# Designing a minibinder against a JAB domain-containing protein

The target is a JAB domain-containing protein with this sequence: MNHELAWVWKWDKLEVELNVSSTVADFFNEYRQKKGEHERGGQLFVDVNSEDGLWLSEATSPHKDDFAGPTWLHLDPKRCKKEILTANQQGLILVGYWHTHPESIPSLSPQDISSFRKFSLKNVEYLSCPLAVIVGNGQNADSIRAWSLQSNDFILGSIIKNNFNK

The starting binder is: MTVEEVARRVKEAARRNGIAIQNFQALRRNPDKPDSDNVLIYIRYRVRGRRPVKRVFTLDELLREFSDPEAVIAELRRLAR

Structure prediction before any mutation:
Amino acid sequence: MNHELAWVWKWDKLEVELNVSSTVADFFNEYRQKKGEHERGGQLFVDVNSEDGLWLSEATSPHKDDFAGPTWLHLDPKRCKKEILTANQQGLILVGYWHTHPESIPSLSPQDISSFRKFSLKNVEYLSCPLAVIVGNGQNADSIRAWSLQSNDFILGSIIKNNFNK
Amino acid sequence: MTVEEVARRVKEAARRNGIAIQNFQALRRNPDKPDSDNVLIYIRYRVRGRRPVKRVFTLDELLREFSDPEAVIAELRRLAR
Repeated sequence: MNHELAWVWKWDKLEVELNVSSTVADFFNEYRQKKGEHERGGQLFVDVNSEDGLWLSEATSPHKDDFAGPTWLHLDPKRCKKEILTANQQGLILVGYWHTHPESIPSLSPQDISSFRKFSLKNVEYLSCPLAVIVGNGQNADSIRAWSLQSNDFILGSIIKNNFNK
Repeated sequence: MTVEEVARRVKEAARRNGIAIQNFQALRRNPDKPDSDNVLIYIRYRVRGRRPVKRVFTLDELLREFSDPEAVIAELRRLAR
């Protein structure tokens, strides 16, 4: 095992469970959005090889070629494709996307739903349950929320086994 | 056959055979490769009284070699010994 656990996201009715590494949790903390800042985000990758579960082990940084405003984000397609191919060479596989909100406990707005659905349509043939993560401007794990997109429904995951600093 | 149909069949067979699915996830490696051997089916599961284990199939394996649900269950039991 090469990962330290921050928490687990679980979607019981989907039989999907995802270990969040402390590396990724720290990464999300680095990018929290303050009021007035533009949204930022990137891609999320899993490690399928660990014997103790499926790990969210990498999140990619905001990129200069992304286009964003305070409430919207368009990831650059060229960087996304390059990131996927690079991650695959490291044994990591795309599972979803992340972006930021300036409020402490994020919720999906109609604009978020449209944005995540647009990204998912580009990849729906590739992923069965794309992960959508919103990083709020809070301090704890509950300020970072994850939805699984299932047949056009966004299903919020529950946090279990939380070891991350409160 | 779609990933959703494969998932349903495998999950139903596992339930009938006392196998608890803890994680079932389809993942695509290379976005430019649409074929079924580029889709991985990650299954983490527990047979009663045993430690959880995982098996990663390709979708191609599940459509071809393991198309019969009983064959899938036999493989899962074999690995959990």

All structures here are predicted, and every change in binding is a computational model's judgment of them rather than a measurement.

## The binder's first and second strands

Round 1 makes the substitution R44Y on the binder's second strand, where Arg44 rests against target Asp52 and Gly53 and hydrogen-bonds to the Glu51 backbone. The variant ranks better and becomes the working design. Tyr44 keeps the packing and bonds to the Asp52 backbone instead. Binder Tyr42 gains a bond to the Gly53 backbone, and binder Gln22 reaches target Glu17. A flat ring may suit this loop, where glycine leaves the backbone accessible.

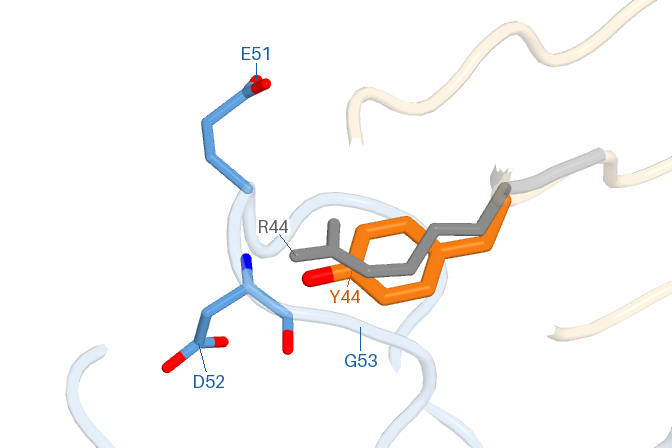
R44Y beside target Glu51, Asp52 and Gly53, with the old side chain gray, the new one orange and target residues blue. Each close-up shows one of several predicted models, with close polar atoms joined by dashes; a bond that most other predictions lack is treated as absent in the text.

Round 2 tries Q22R on the first strand, where Gln22 touches and hydrogen-bonds to target Glu17. The substitution is predicted to be tolerated, without benefit, and is not kept. Arg22 forms a salt bridge with Glu17 but sits near the positive target Lys161, so attraction and repulsion may cancel.

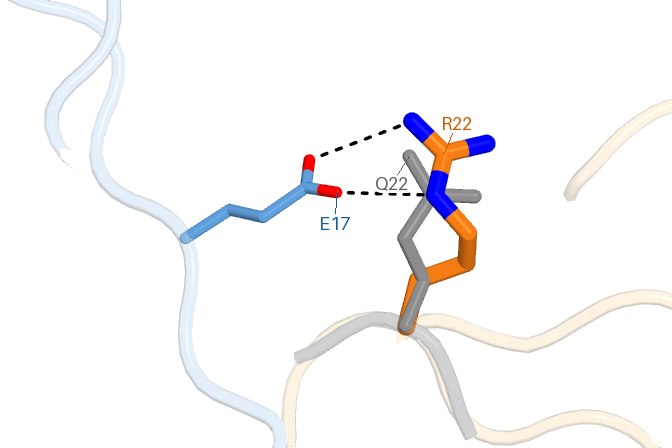
Q22R beside target Glu17.

Further along that strand, round 3 applies L27I to a leucine lying against target Ile93. It ranks far worse. Ile27 still meets Ile93 and adds a backbone hydrogen bond with target Tyr126, but binder Ile21 and Gln22 lose contact with target Glu15 and Glu17. Branching nearer the backbone may shift the strand.

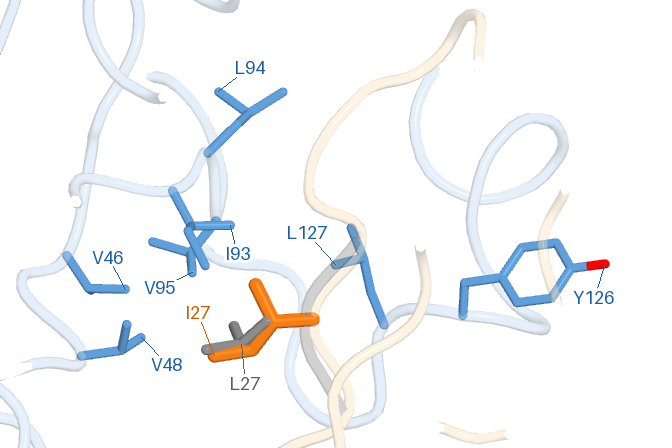
L27I among target Val46, Ile93, Val95 and Tyr126.

## The first helix, the sheet and its connecting loop

Round 4 introduces K11Y/R29S. Binder Lys11, on the first helix, forms a salt bridge with target Glu15, while binder Arg29, in a loop, leans on target Ile93. The pair is predicted to be severely damaging, and no reliable binding arrangement emerges. Losing the charge pair may contribute, but neither substitution is tested alone.

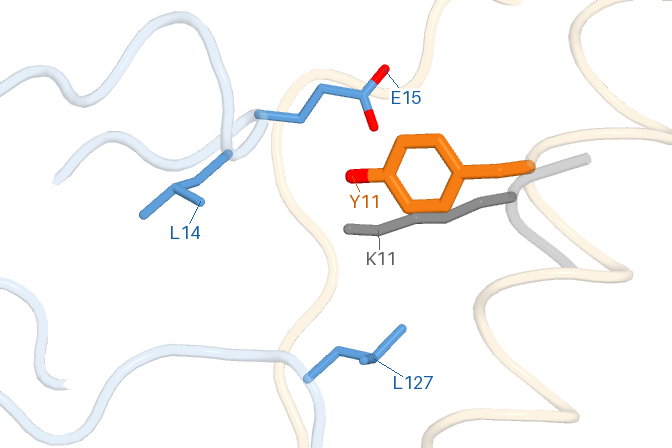
K11Y laid onto the earlier design's pose, near target Leu14, Glu15 and Leu127.

In round 5, E4Q/Y42Q alters the first helix and second strand. Glu4 only grazes target Glu125 and Tyr126, whereas Tyr42 nestles against target Val48 and Leu54 and bonds to the Gly53 and Leu54 backbone. This variant ranks far worse and cannot be placed with confidence. Loss of the well-connected ring is a plausible cause, though an effect of E4Q cannot be excluded.

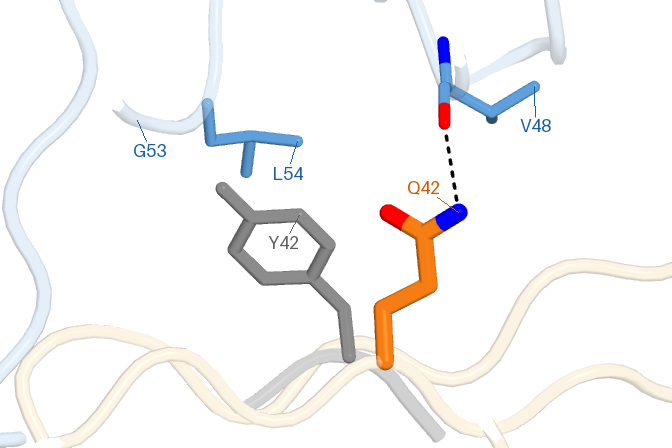
Y42Q beside target Val48, Gly53 and Leu54.

Round 6 combines N23T/R29K. On the first strand, Asn23 contacts target Val16 and Glu17 and bonds to the Glu17 backbone, while binder Arg29 touches target Ile93. Predicted to be advantageous, both substitutions enter the working design. Thr23 preserves the bond and meets target Leu54, while Lys29 only skims the target. Binder Gln22 gains backbone pairing with Glu17 and binder Leu27 reaches target Val95, although Ile21 loses its contact and Tyr44 its hydrogen bond. Threonine's preference for strands may help, but the credit cannot be divided.

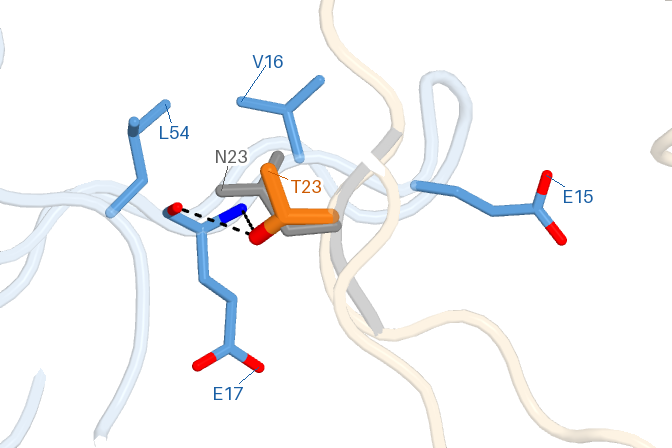
N23T near target Glu15, Val16, Glu17 and Leu54.

## The strands and the target's loops

Round 7 tests Y42I, replacing the tyrosine that spans target Val48, Gly53 and Leu54. The result ranks far worse. Ile42 retains only the Val48 contact, and despite new hydrogen bonds elsewhere, binder Lys11 loses its salt bridge. Hydrophobicity alone seems insufficient without tyrosine's reach and hydroxyl.

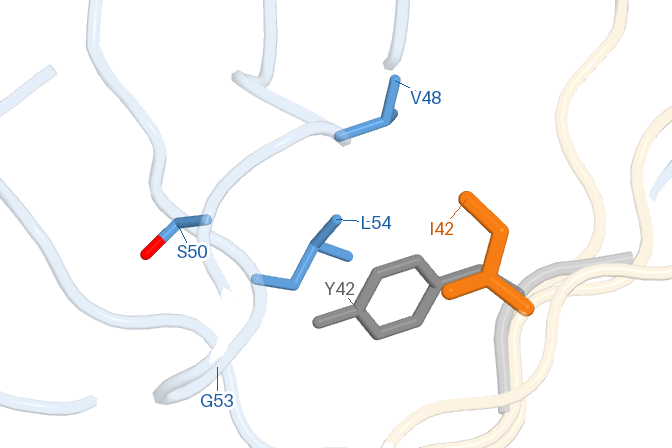
Y42I beside target Val48, Ser50, Gly53 and Leu54.

Round 8 makes Q22R/R28P on the first strand, where Gln22 engages target Glu17 through backbone and side chain, and Arg28 lies on target Tyr126. The pair ranks better and is carried forward. Arg22 again bridges to Glu17 near Lys161, and Pro28 fits against target Tyr126 and Leu127. Binder Gln25 and Ala26 gain hydrogen bonds to target Ser128. Because Q22R alone is neutral in an earlier background, the gain plausibly involves proline stiffening the strand's end, though the two may cooperate.

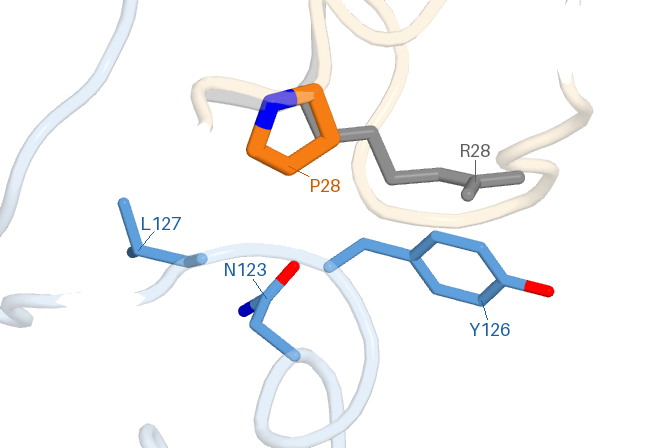
R28P near target Asn123, Tyr126 and Leu127.

Round 9 brings K11Q/Y44W. Lys11 pairs with target Glu15 and bonds to the target's Leu14 backbone. Tyr44 covers target Asp52 and Gly53, its bond to the Asp52 backbone now restored. The prediction is strongly damaging. Gln11 keeps its neighbours but loses the salt bridge, while Trp44 shifts toward target Val48 and Leu54 and bonds to the Ser50 backbone. Binder Phe24 loses its backbone pairing with Glu15. Lost charge, added bulk or both could be responsible.

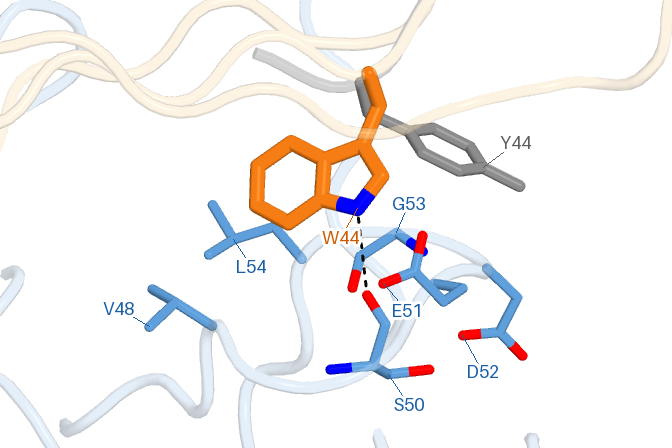
Y44W among target Val48, Ser50, Asp52, Gly53 and Leu54.

In round 10, T23Y/Y42F changes two binder residues that both touch target Leu54 and hydrogen-bond to target backbone. The variant ranks far worse, and the binder adopts a different pose. Tyr23 now meets target Val95 and Leu127, and Phe42 meets target Val48 and Ile93. Crowding at position 23 or the missing hydroxyl at 42 might drive the move.

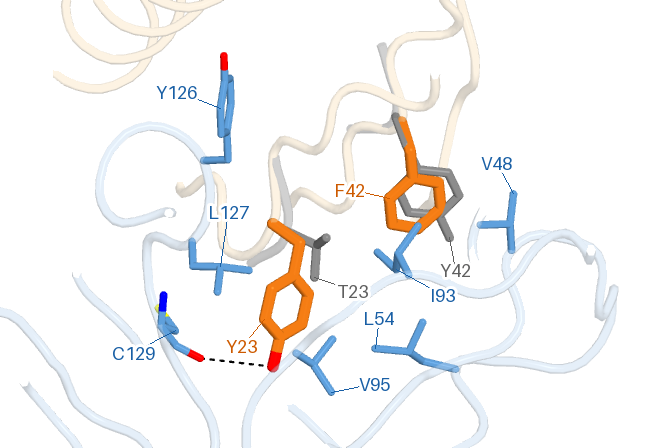
T23Y/Y42F, with the old binder laid onto the new pose, near target Val48, Leu54, Ile93, Val95 and Leu127.

## Around target Glu15 and Gly53

Round 11 makes R15Y on the first helix, where Arg15 forms a salt bridge with target Glu15. This substitution is predicted to be highly damaging, leaving no dependable pose. Neutral tyrosine cannot replace the charge pair, which suggests that positive charge matters here.

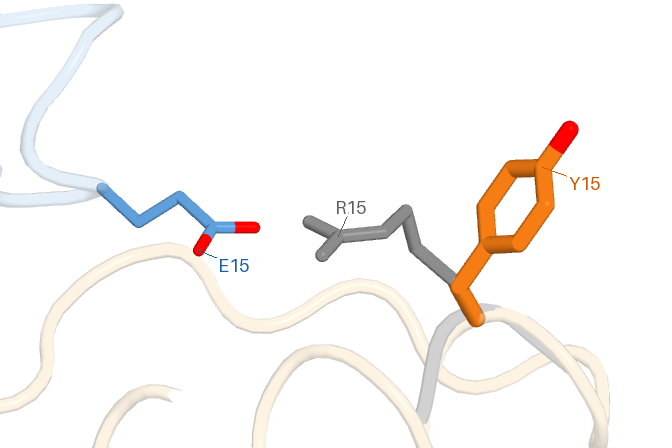
R15Y laid onto the earlier design's pose, beside target Glu15.

With Y44V, round 12 replaces the ring covering target Asp52 and Gly53. It ranks far below the working design. Val44 scarcely reaches Gly53, and binder Leu27 loses target Val95. Valine is probably too short to cover the loop, and its side chain cannot hydrogen-bond.

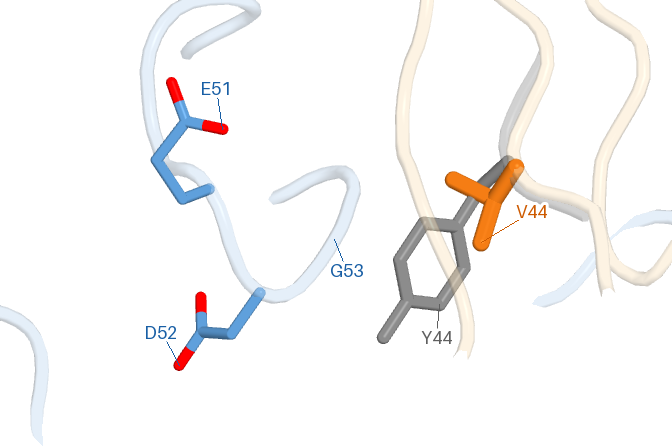
Y44V beside target Glu51, Asp52 and Gly53.

Round 13 tests K11Y/Y42M, changing the lysine paired with target Glu15 and the tyrosine set against target Val48, Gly53 and Leu54. The combination ranks far worse, and its placement is uncertain. Either the lost charge or the lost ring and hydroxyl could explain this.

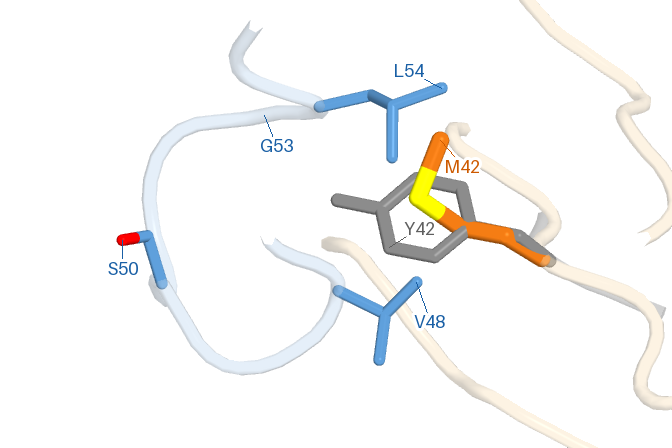
Y42M laid onto the earlier design's pose, near target Val48, Gly53 and Leu54.

## Around target Tyr126 and the hydrophobic patch

Round 14 introduces A26L/P34A. The backbone of Ala26, on the first strand, bonds to target Ser128, and Pro34, in the binder's loop, rests on target Tyr126. The pair is predicted to be damaging. Neither new residue holds a steady contact, and binder Gln25 loses its bond to Ser128. Leucine may be too bulky, or the loop too flexible without proline.

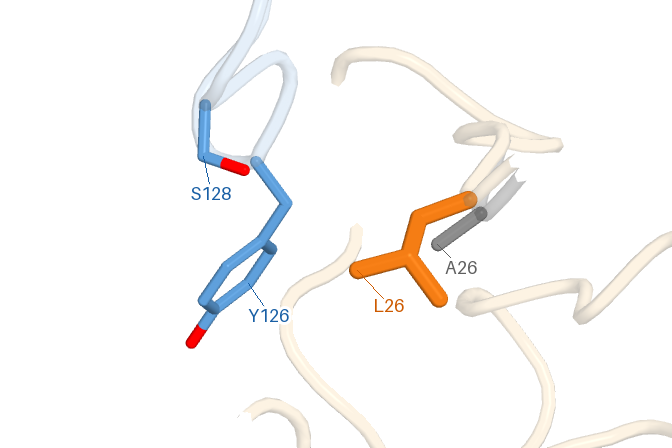
A26L beside target Tyr126 and Ser128.

Round 15 applies L27Y/Y44R. Leu27 sits on the hydrophobic patch of target Val46, Ile93 and Val95, while Tyr44 lies over target Asp52 and Gly53. The variant ranks far worse, with no convincing complex. Restoring Arg44 reverses an earlier gain, and tyrosine may be too large and polar for the patch, but their effects are not separated.

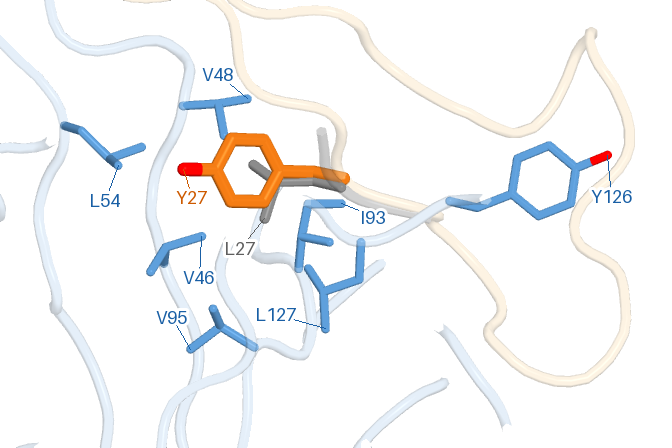
L27Y among target Val46, Ile93, Val95 and Leu127.

## What the interface favors

The best design comes from round 8, carries Q22R/N23T/R28P/R29K/R44Y and ranks far better than the start, with a confidently predicted interface.

Its sequence is: MTVEEVARRVKEAARRNGIAIRTFQALPKNPDKPDSDNVLIYIYYRVRGRRPVKRVFTLDELLREFSDPEAVIAELRRLAR

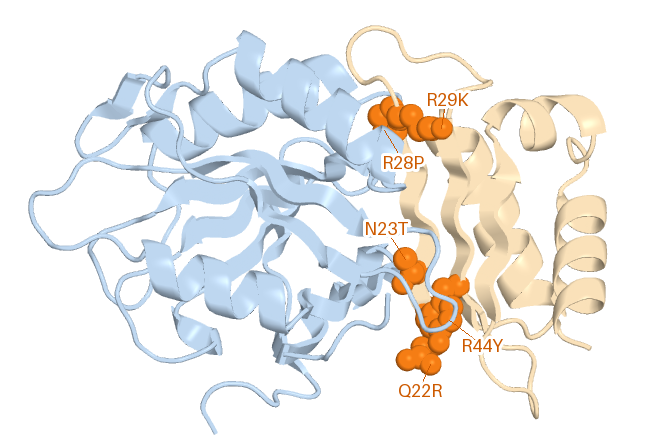
The final complex, with the target pale blue, the binder pale orange and side chains that differ from the start as orange spheres.

The predictions favor a first strand whose backbone bonds to target Glu15, Glu17 and Ser128. Along it, they favor compact Thr23 and Ala26, Leu27 on the hydrophobic patch, and Pro28 against target Tyr126 and Leu127, although only position 27 among these is tested alone. Binder position 22 accepts glutamine or arginine.

They also favor tyrosines at binder positions 42 and 44, combining ring packing with hydrogen bonds to the target backbone from Asp52 to Leu54, and positive side chains at binder positions 11 and 15, facing target Glu15. The clearest things to avoid are isoleucine at 27, short aliphatic replacements for either tyrosine, and trading the charge at 15 for an aromatic ring.